# Reading a nanobody interface on an Xre family protein

The target is a putative Xre family DNA-binding protein from Actinomycetota, and the sequence used may be just one domain of it. Its binding site combines a surface of helices, an exposed strand and the neighbouring loops.

Target sequence: MDELAAARRRQGLSQTLVAARMGTSQSAVARLERGDLDPRLSTLERYAQAVGQTVDWQVRPPPETT

Starting nanobody: QVQLVESGGALVQPGGSLRLSCAASGFTVSTSFMRWYRQAPGKEREWVAAITPGSGSTTYEDSVKGRFTISRDDARNTVYLQMNSLKPEDTAVYYCAALTISSDASTNTIRFTLHWGQGTQVTVSS

This is the structural model for those sequences.
Amino acid sequence: MDELAAARRRQGLSQTLVAARMGTSQSAVARLERGDLDPRLSTLERYAQAVGQTVDWQVRPPPETT
Amino acid sequence: QVQLVESGGALVQPGGSLRLSCAASGFTVSTSFMRWYRQAPGKEREWVAAITPGSGSTTYEDSVKGRFTISRDDARNTVYLQMNSLKPEDTAVYYCAALTISSDASTNTIRFTLHWGQGTQVTVSS
């Protein structure tokens, strides 16, 4: 949960600037960073793009073959 | 190492009730996004319910609202899905899922990992 905020802070970005880049409110960014929302995958990707981070998706599938 | 083990799936009659459990290890459920999904034969896996870390706010897919309740027991590190008023359309394999987030400053990478359990079969039939 703190991982998103840590990435933003490492880039020296405010929640307000990130919100502007995402087209959302500062309060929505704050809620996302605290884990107060169940985020859509697209929201997580927009956040990562707004903070200049590469997105790495990993899926651990059920115990079936690939 | 993250593991999710679902249990509680059974054959039930329409109108019946069932509680599924998802026992987690390798992480703490109260600090993670926990979700239930289901997959009926020949269909894509669909989201059913979610519970947020900390405050425990819940959300539901429209067709299960008012019938299903997601909850968690932090002491047992377990998430539940209480299913009431079951319908034949609820027949599916139910999966517990956890979304974890990590970041790596050295590669400027945010990693989103979706962990799945093995699933538990729920069958609603007379």
């Amino acid at each position: 949960m703190d991982e998103l905020a840590a990435a933003r802070r490492r880039q020296g970005l405010s929640q307000t600037l990130v919100a502007a880049r995402m087209g959302t409110s500062q309060s929505a960014v704050a809620r996302l960073e605290r884990g107060d929302l169940d985020p859509r995958l697209s929201t997580l990707e927009r956040y990562a793009q707004a903070v200049g981070q590469t997105v790495d998706w990993q899926v651990r599938p059920p115990p079936e073959t690939t | 190492q993250v593991q999710l083990v679902e249990s509680g799936g059974a054959l039930v009659q329409p109108g019946g009730s069932l509680r599924l459990s998802c026992a987690a290890s390798g992480f703490t459920v109260s600090t993670s996004f926990m979700r239930w999904y289901r997959q009926a034969p020949g269909k894509e896996r669909e989201w059913v319910a979610a519970i947020t870390p900390g405050s425990g706010s819940t959300t539901y897919e429209d067709s299960v609202k008012g019938r299903f309740t997601i909850s968690r027991d932090d002491a047992r590190n377990t998430v539940y899905l209480q299913m009431n008023s079951l319908k034949p359309e609820d027949t599916a394999v139910y999966y517990c899922a956890a979304l974890t987030i990590s970041s790596d400053a050295s590669t400027n990478t945010i990693r989103f990992t979706l962990h799945w359990g093995q699933g538990t079969q729920v069958t609603v039939s007379s």

Residues are numbered sequentially along each chain, not by an antibody scheme. Every structure and outcome here is a prediction, with no experimental measurement behind it.

At the start, the binder's CDR3 loop pairs backbone to backbone with target residues T54 to R60, placing its own I110 and F112 against hydrophobic side chains. CDR1 and CDR2 cover the target loop from G35 to P39, where binder R35 forms a salt bridge with target D38. All mutations are in the binder, and each variant is compared with its parent, the best design so far.

## 1. T52→Q + L99→F + F112→I

This variant is predicted to be a weaker binder than the parent. In the parent, T52 meets target D36 and L37, L99 grazes target L44 and W57, and F112 rests against target L4, L44, V55 and W57. The variant cannot be placed reliably, so contacts cannot identify the cause. The starting design stays.

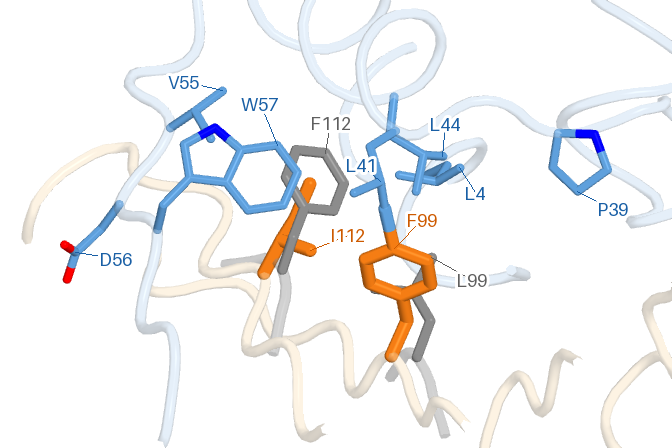
F112→I and L99→F near target L4, L44 and W57, with old side chains gray, new ones orange and target residues blue. Here and below, any dashes link polar atoms that lie close in one sampled model; some don't hold up in repeat predictions, and the text doesn't count them.

## 2. F112→R

F112→R is a predicted step back from the parent and is dropped. No dependable bound structure emerges, but a charged arginine probably suits the hydrophobic patch of target L4, L44, V55 and W57 poorly, since burying a charge means stripping away its water.

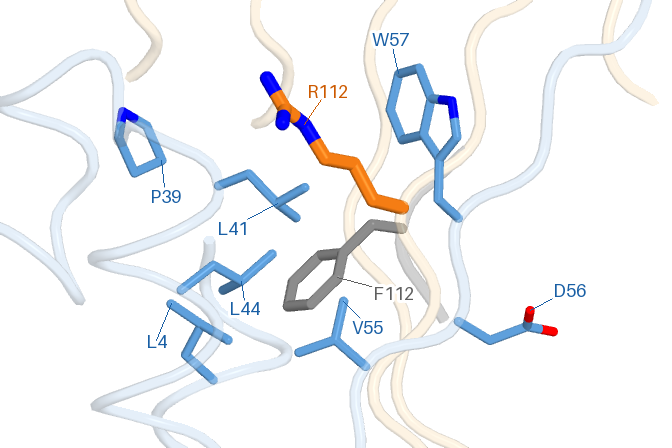
F112→R beside target L4, L44, V55 and W57.

## 3. P53→Y

P53→Y is expected to strengthen binding. Proline touches only target G35, whereas tyrosine also reaches target M1 and R34 and hydrogen-bonds to the M1 backbone. The binder's backbone gains bonds too, from Y53 and G54 to target G35 and from S55 to target D36. Proline lacks a backbone NH and restricts loop shape, so replacing it may let CDR2 settle. This variant becomes the parent.

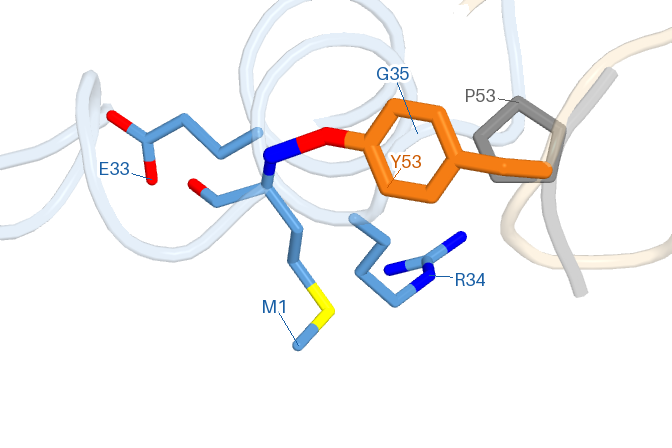
P53→Y beside target M1, R34 and G35.

## 4. F33→Y

The computed effect of F33→Y is roughly neutral, so the parent stays. Both rings lie against target G35 and L37 to P39, and the hydroxyl adds hydrogen bonds to the backbone of target L32 and L37. These may only repay the bonds it gives up with water.

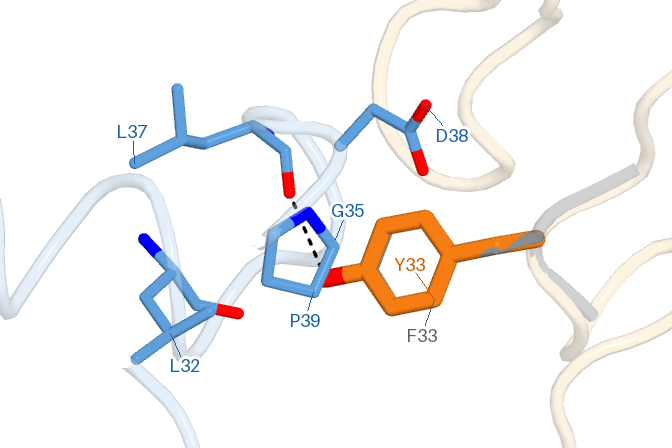
F33→Y beside target L32, G35 and L37 to P39.

## 5. I101→Y + I110→F + L114→Q

Modelling suggests that the binder loses affinity with these CDR3 mutations. Y101 trades contact with target E3 and L4 for a hydrogen bond to the target M1 backbone, F110 adds target V51, and Q114 keeps the strand pairing. Binder F112 loses target L4, and binder S103 its bond to target R10. Two larger rings may crowd the site, though neither is isolated here. The parent stays.

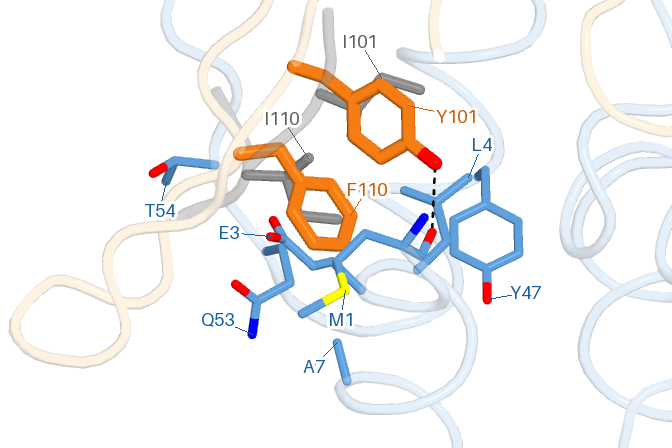
I110→F and I101→Y near target M1, L4, A7 and Y47.

## 6. F112→V

In the F112→V variant, the predicted interaction is strengthened. Valine gives up target L4 but keeps target L44, V55 and W57 and the strand pairing. Binder L99 now leans on target P39 and W57, and binder I101 on target L44, although some contacts with target Q53 and D56 fade. A compact, strand-favoring side chain plausibly lets its neighbours move closer; the similar isoleucine appeared only alongside other mutations. F112→V is carried forward.

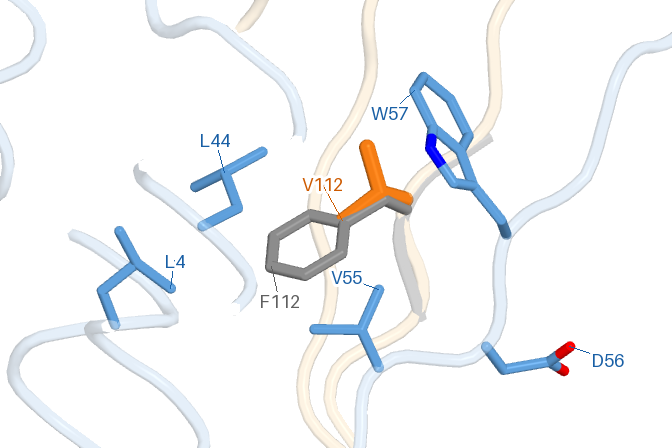
F112→V beside target L4, L44, V55 and W57.

## 7. R35→E + S103→T

This pair makes a far weaker predicted binder, with no trustworthy bound arrangement, and is discarded. In the parent, R35 pairs with target D38, and S103 hydrogen-bonds to target E3 and R10. Glutamate facing aspartate would turn attraction into repulsion, but the threonine may also contribute.

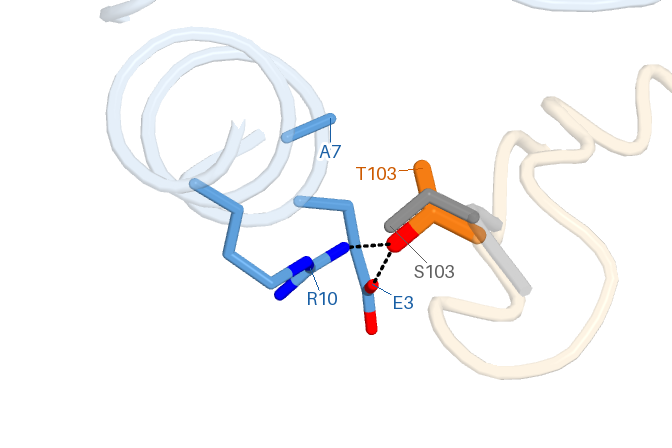
S103→T beside target E3, A7 and R10.

## 8. L99→Q + I110→W

L99→Q + I110→W is a large predicted regression, and the parent stays. Binder L99 normally meets target P39 and W57, and binder I110 meets target L4, Y47 and A48. The variant's placement is uncertain, so added polarity at one position and bulk at the other are only plausible causes.

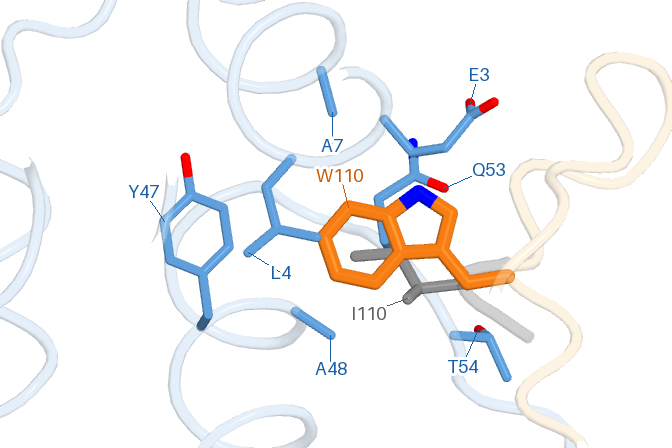
I110→W beside target L4, A7, Y47 and A48.

## 9. G54→S + N108→E

These mutations are expected to weaken binding and are not kept. Both positions retain their backbone bonds, while S54 adds contact with target G35 and E108 with target Q53. The contacts do not explain the loss.

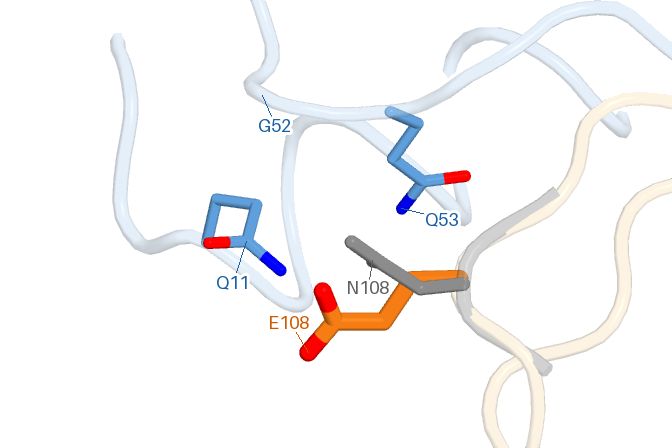
N108→E beside target Q11, G52 and Q53.

## 10. S32→A + T109→L

The computed effect of this pair is favorable for binding. Binder position 32 has no lasting target contact before or after. At 109, threonine only brushes target Q53 and T54, whereas leucine lies against target T54 and D56. That coverage may help, but so might an indirect effect of alanine on CDR1. Both mutations enter the parent.

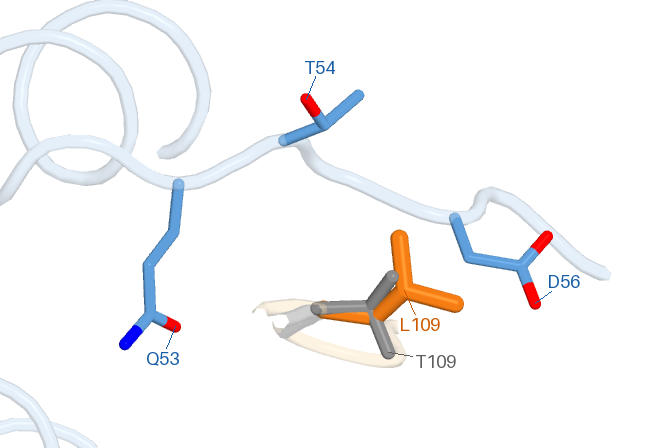
T109→L beside target Q53, T54 and D56.

## 11. F33→W + I101→A + L109→T

Modelling suggests that the binder gains affinity with this combination. W33 keeps phenylalanine's contacts, reaches target L32 and hydrogen-bonds to the backbone of target G35 and L37. A101 still meets target L4 and L44, while the restored T109 makes only glancing contact. Binder framework residues R45 and Y95 engage the target's tail around P62 and P63, although binder L99 loses target W57 and binder S103 loses bonds to target E3.

Tryptophan's broad ring and NH donor seem suited to an exposed loop backbone, but its share of the gain is not isolated. All three mutations are carried forward.

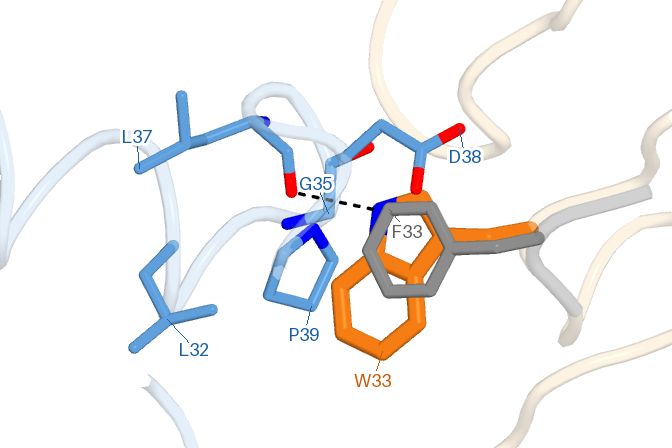
F33→W beside target L32, G35 and L37 to P39.

## 12. A50→H

With A50→H, the predicted interaction is greatly weakened. Alanine scarcely reaches target D38, while histidine presses against it and forms a hydrogen bond. However, binder W33 loses packing against target L37 and D38, and binder R45 loses target P62. The larger residue appears to disturb better contacts than it makes. The parent stays.

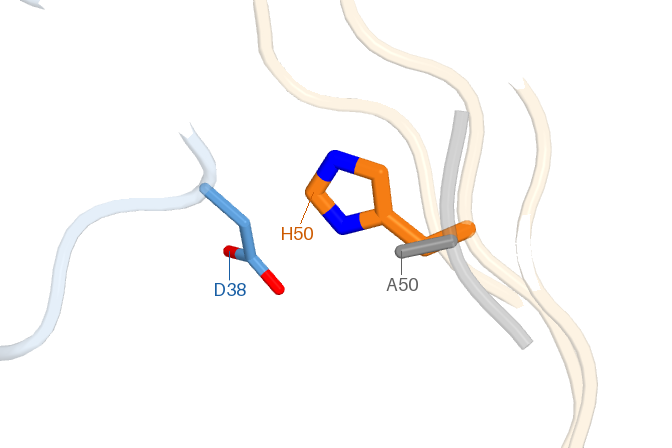
A50→H beside target D38.

## 13. L99→W + S103→N

This variant is predicted to bind far more weakly and is dropped. In the parent, L99 sits against target P39 and L44, and S103 fits beside target D2 and A7 while bonding to target R10. Either replacement may be too large, but there is no reliable complex to inspect.

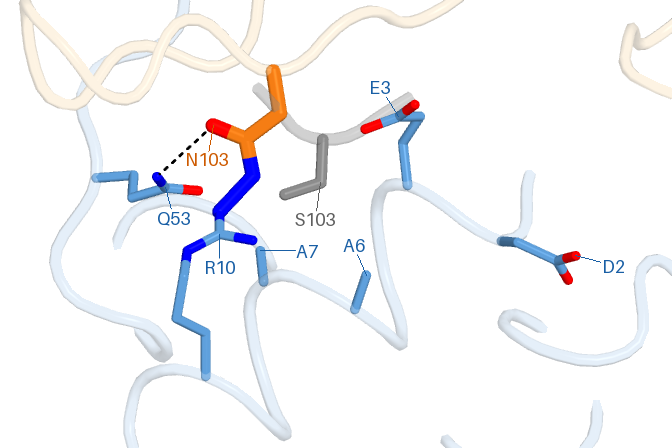
S103→N beside target D2, E3, A7 and R10.

## 14. I110→Y

I110→Y is a steep predicted decline from the parent and is not kept. Tyrosine retains isoleucine's contacts, adds target Y47 and V51, and bonds to the target L4 backbone. Elsewhere, some contacts appear, but binder R45, S103 and R111 lose contacts with target P63, D2 and D56, respectively. The ring may shift the whole binder, although the contacts alone do not explain so large a loss.

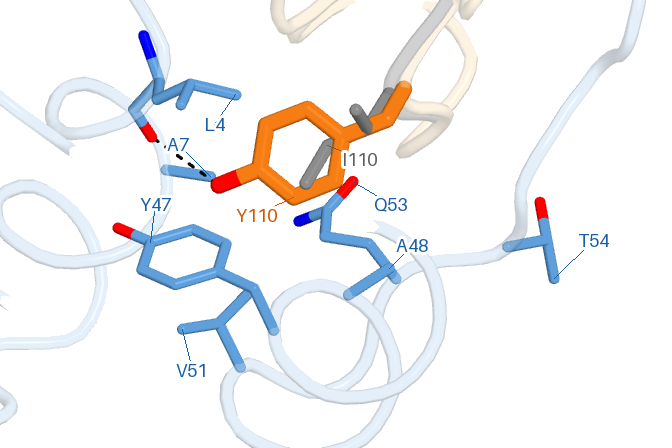
I110→Y beside target L4, Y47, A48 and V51.

## 15. W33→Y + Y53→P + V112→F

These mutations are expected to weaken binding sharply, and the parent stays. They replace W33 and Y53 at the target's G35 loop and V112 at its hydrophobic patch, leaving no well-defined complex. Undoing two individually favorable mutations probably contributes; the role of tyrosine at 33 cannot be separated.

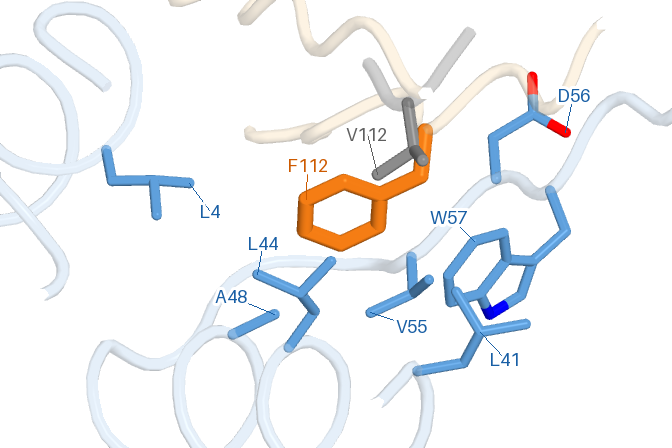
V112→F beside target L4, L44, V55 and W57.

## 16. Y53→P + L114→E

The computed effect of this pair is strongly unfavorable, so it is discarded. The bound geometry is unresolved. Proline would probably remove Y53's backbone bond to target G35, and glutamate would put a charge where L114 touches the hydrophobic target V59.

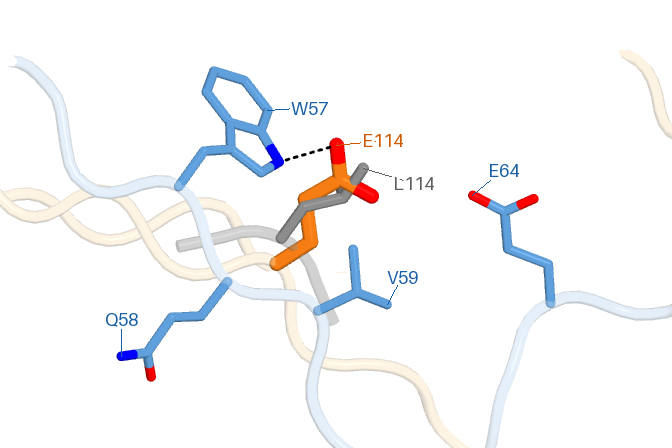
L114→E beside target W57, Q58, V59 and E64.

## 17. R35→Q + R111→K + L114→V

Modelling suggests that the binder loses much of its affinity with this set, and offers no credible placement. In the parent, R35 and R111 form salt bridges with target D38 and D56, and L114 touches target V59. Glutamine removes a charge, lysine reshapes one and valine shortens the reach, so any could matter. The parent stays.

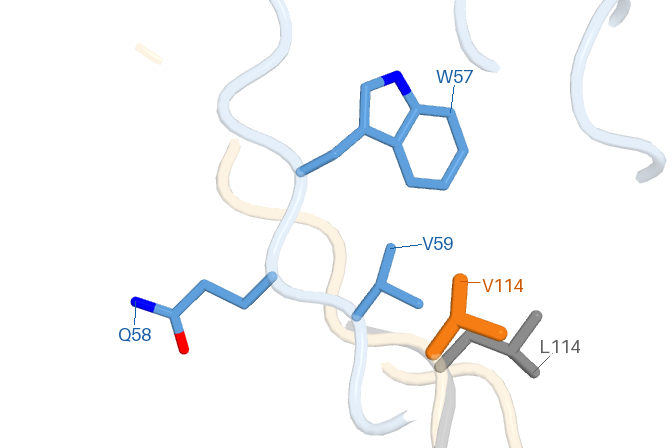
L114→V beside target W57, Q58 and V59.

## 18. D104→S

In the D104→S variant, the predicted interaction is essentially preserved. Aspartate rests against target M1, whereas serine only skims target M1 and R10. Binder S103 gains a bond to the target E3 backbone but loses its packing against target D2 and its bond to target R10. These changes may offset each other, and the parent is retained.

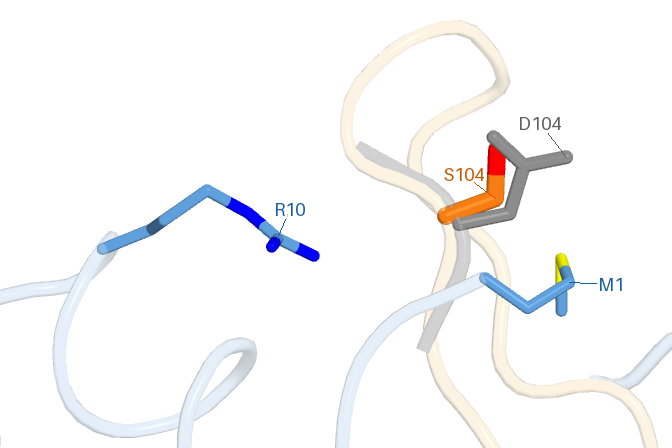
D104→S beside target M1 and R10.

## The final design

The best design is variant 11, which differs from the start by S32→A + F33→W + P53→Y + I101→A + F112→V. It is predicted to bind far better than the starting nanobody, and its interface is modelled with confidence.

Final sequence: QVQLVESGGALVQPGGSLRLSCAASGFTVSTAWMRWYRQAPGKEREWVAAITYGSGSTTYEDSVKGRFTISRDDARNTVYLQMNSLKPEDTAVYYCAALTASSDASTNTIRVTLHWGQGTQVTVSS

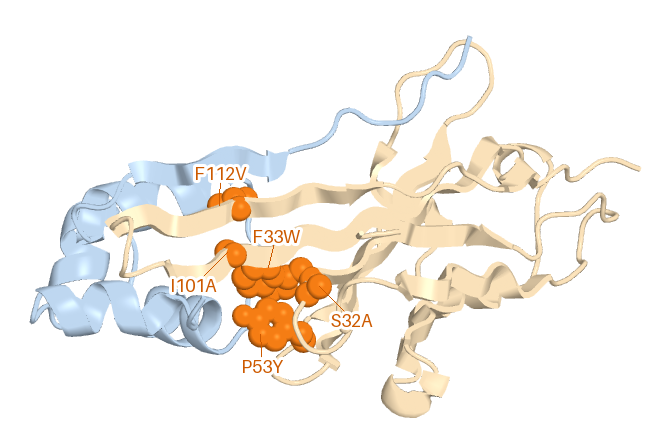
The final complex, with the target pale blue, the binder pale orange and side chains that differ from the start as orange spheres.

## What this target wants from a binder

The predictions favor a CDR3 strand whose positions 110, 112 and 114 pair with the target backbone from T54 to R60 and carry moderate hydrophobic side chains: isoleucine, valine and leucine. Binder L99 and A101 extend this surface around target L44.

At the target's G35 to P39 loop, they favor an aromatic residue at binder position 33, tryptophan in the best design, with tyrosine over proline at 53 and a small residue at 50. They also support keeping binder R35, R111 and S103 opposite target D38, D56 and R10, though that evidence comes from combined mutations.

The clearest things to avoid are arginine at binder position 112, a bulky ring at 110 and histidine at 50. An extra hydrogen bond is not enough on its own: the predictions favor side chains that fit while letting their neighbours stay against the target.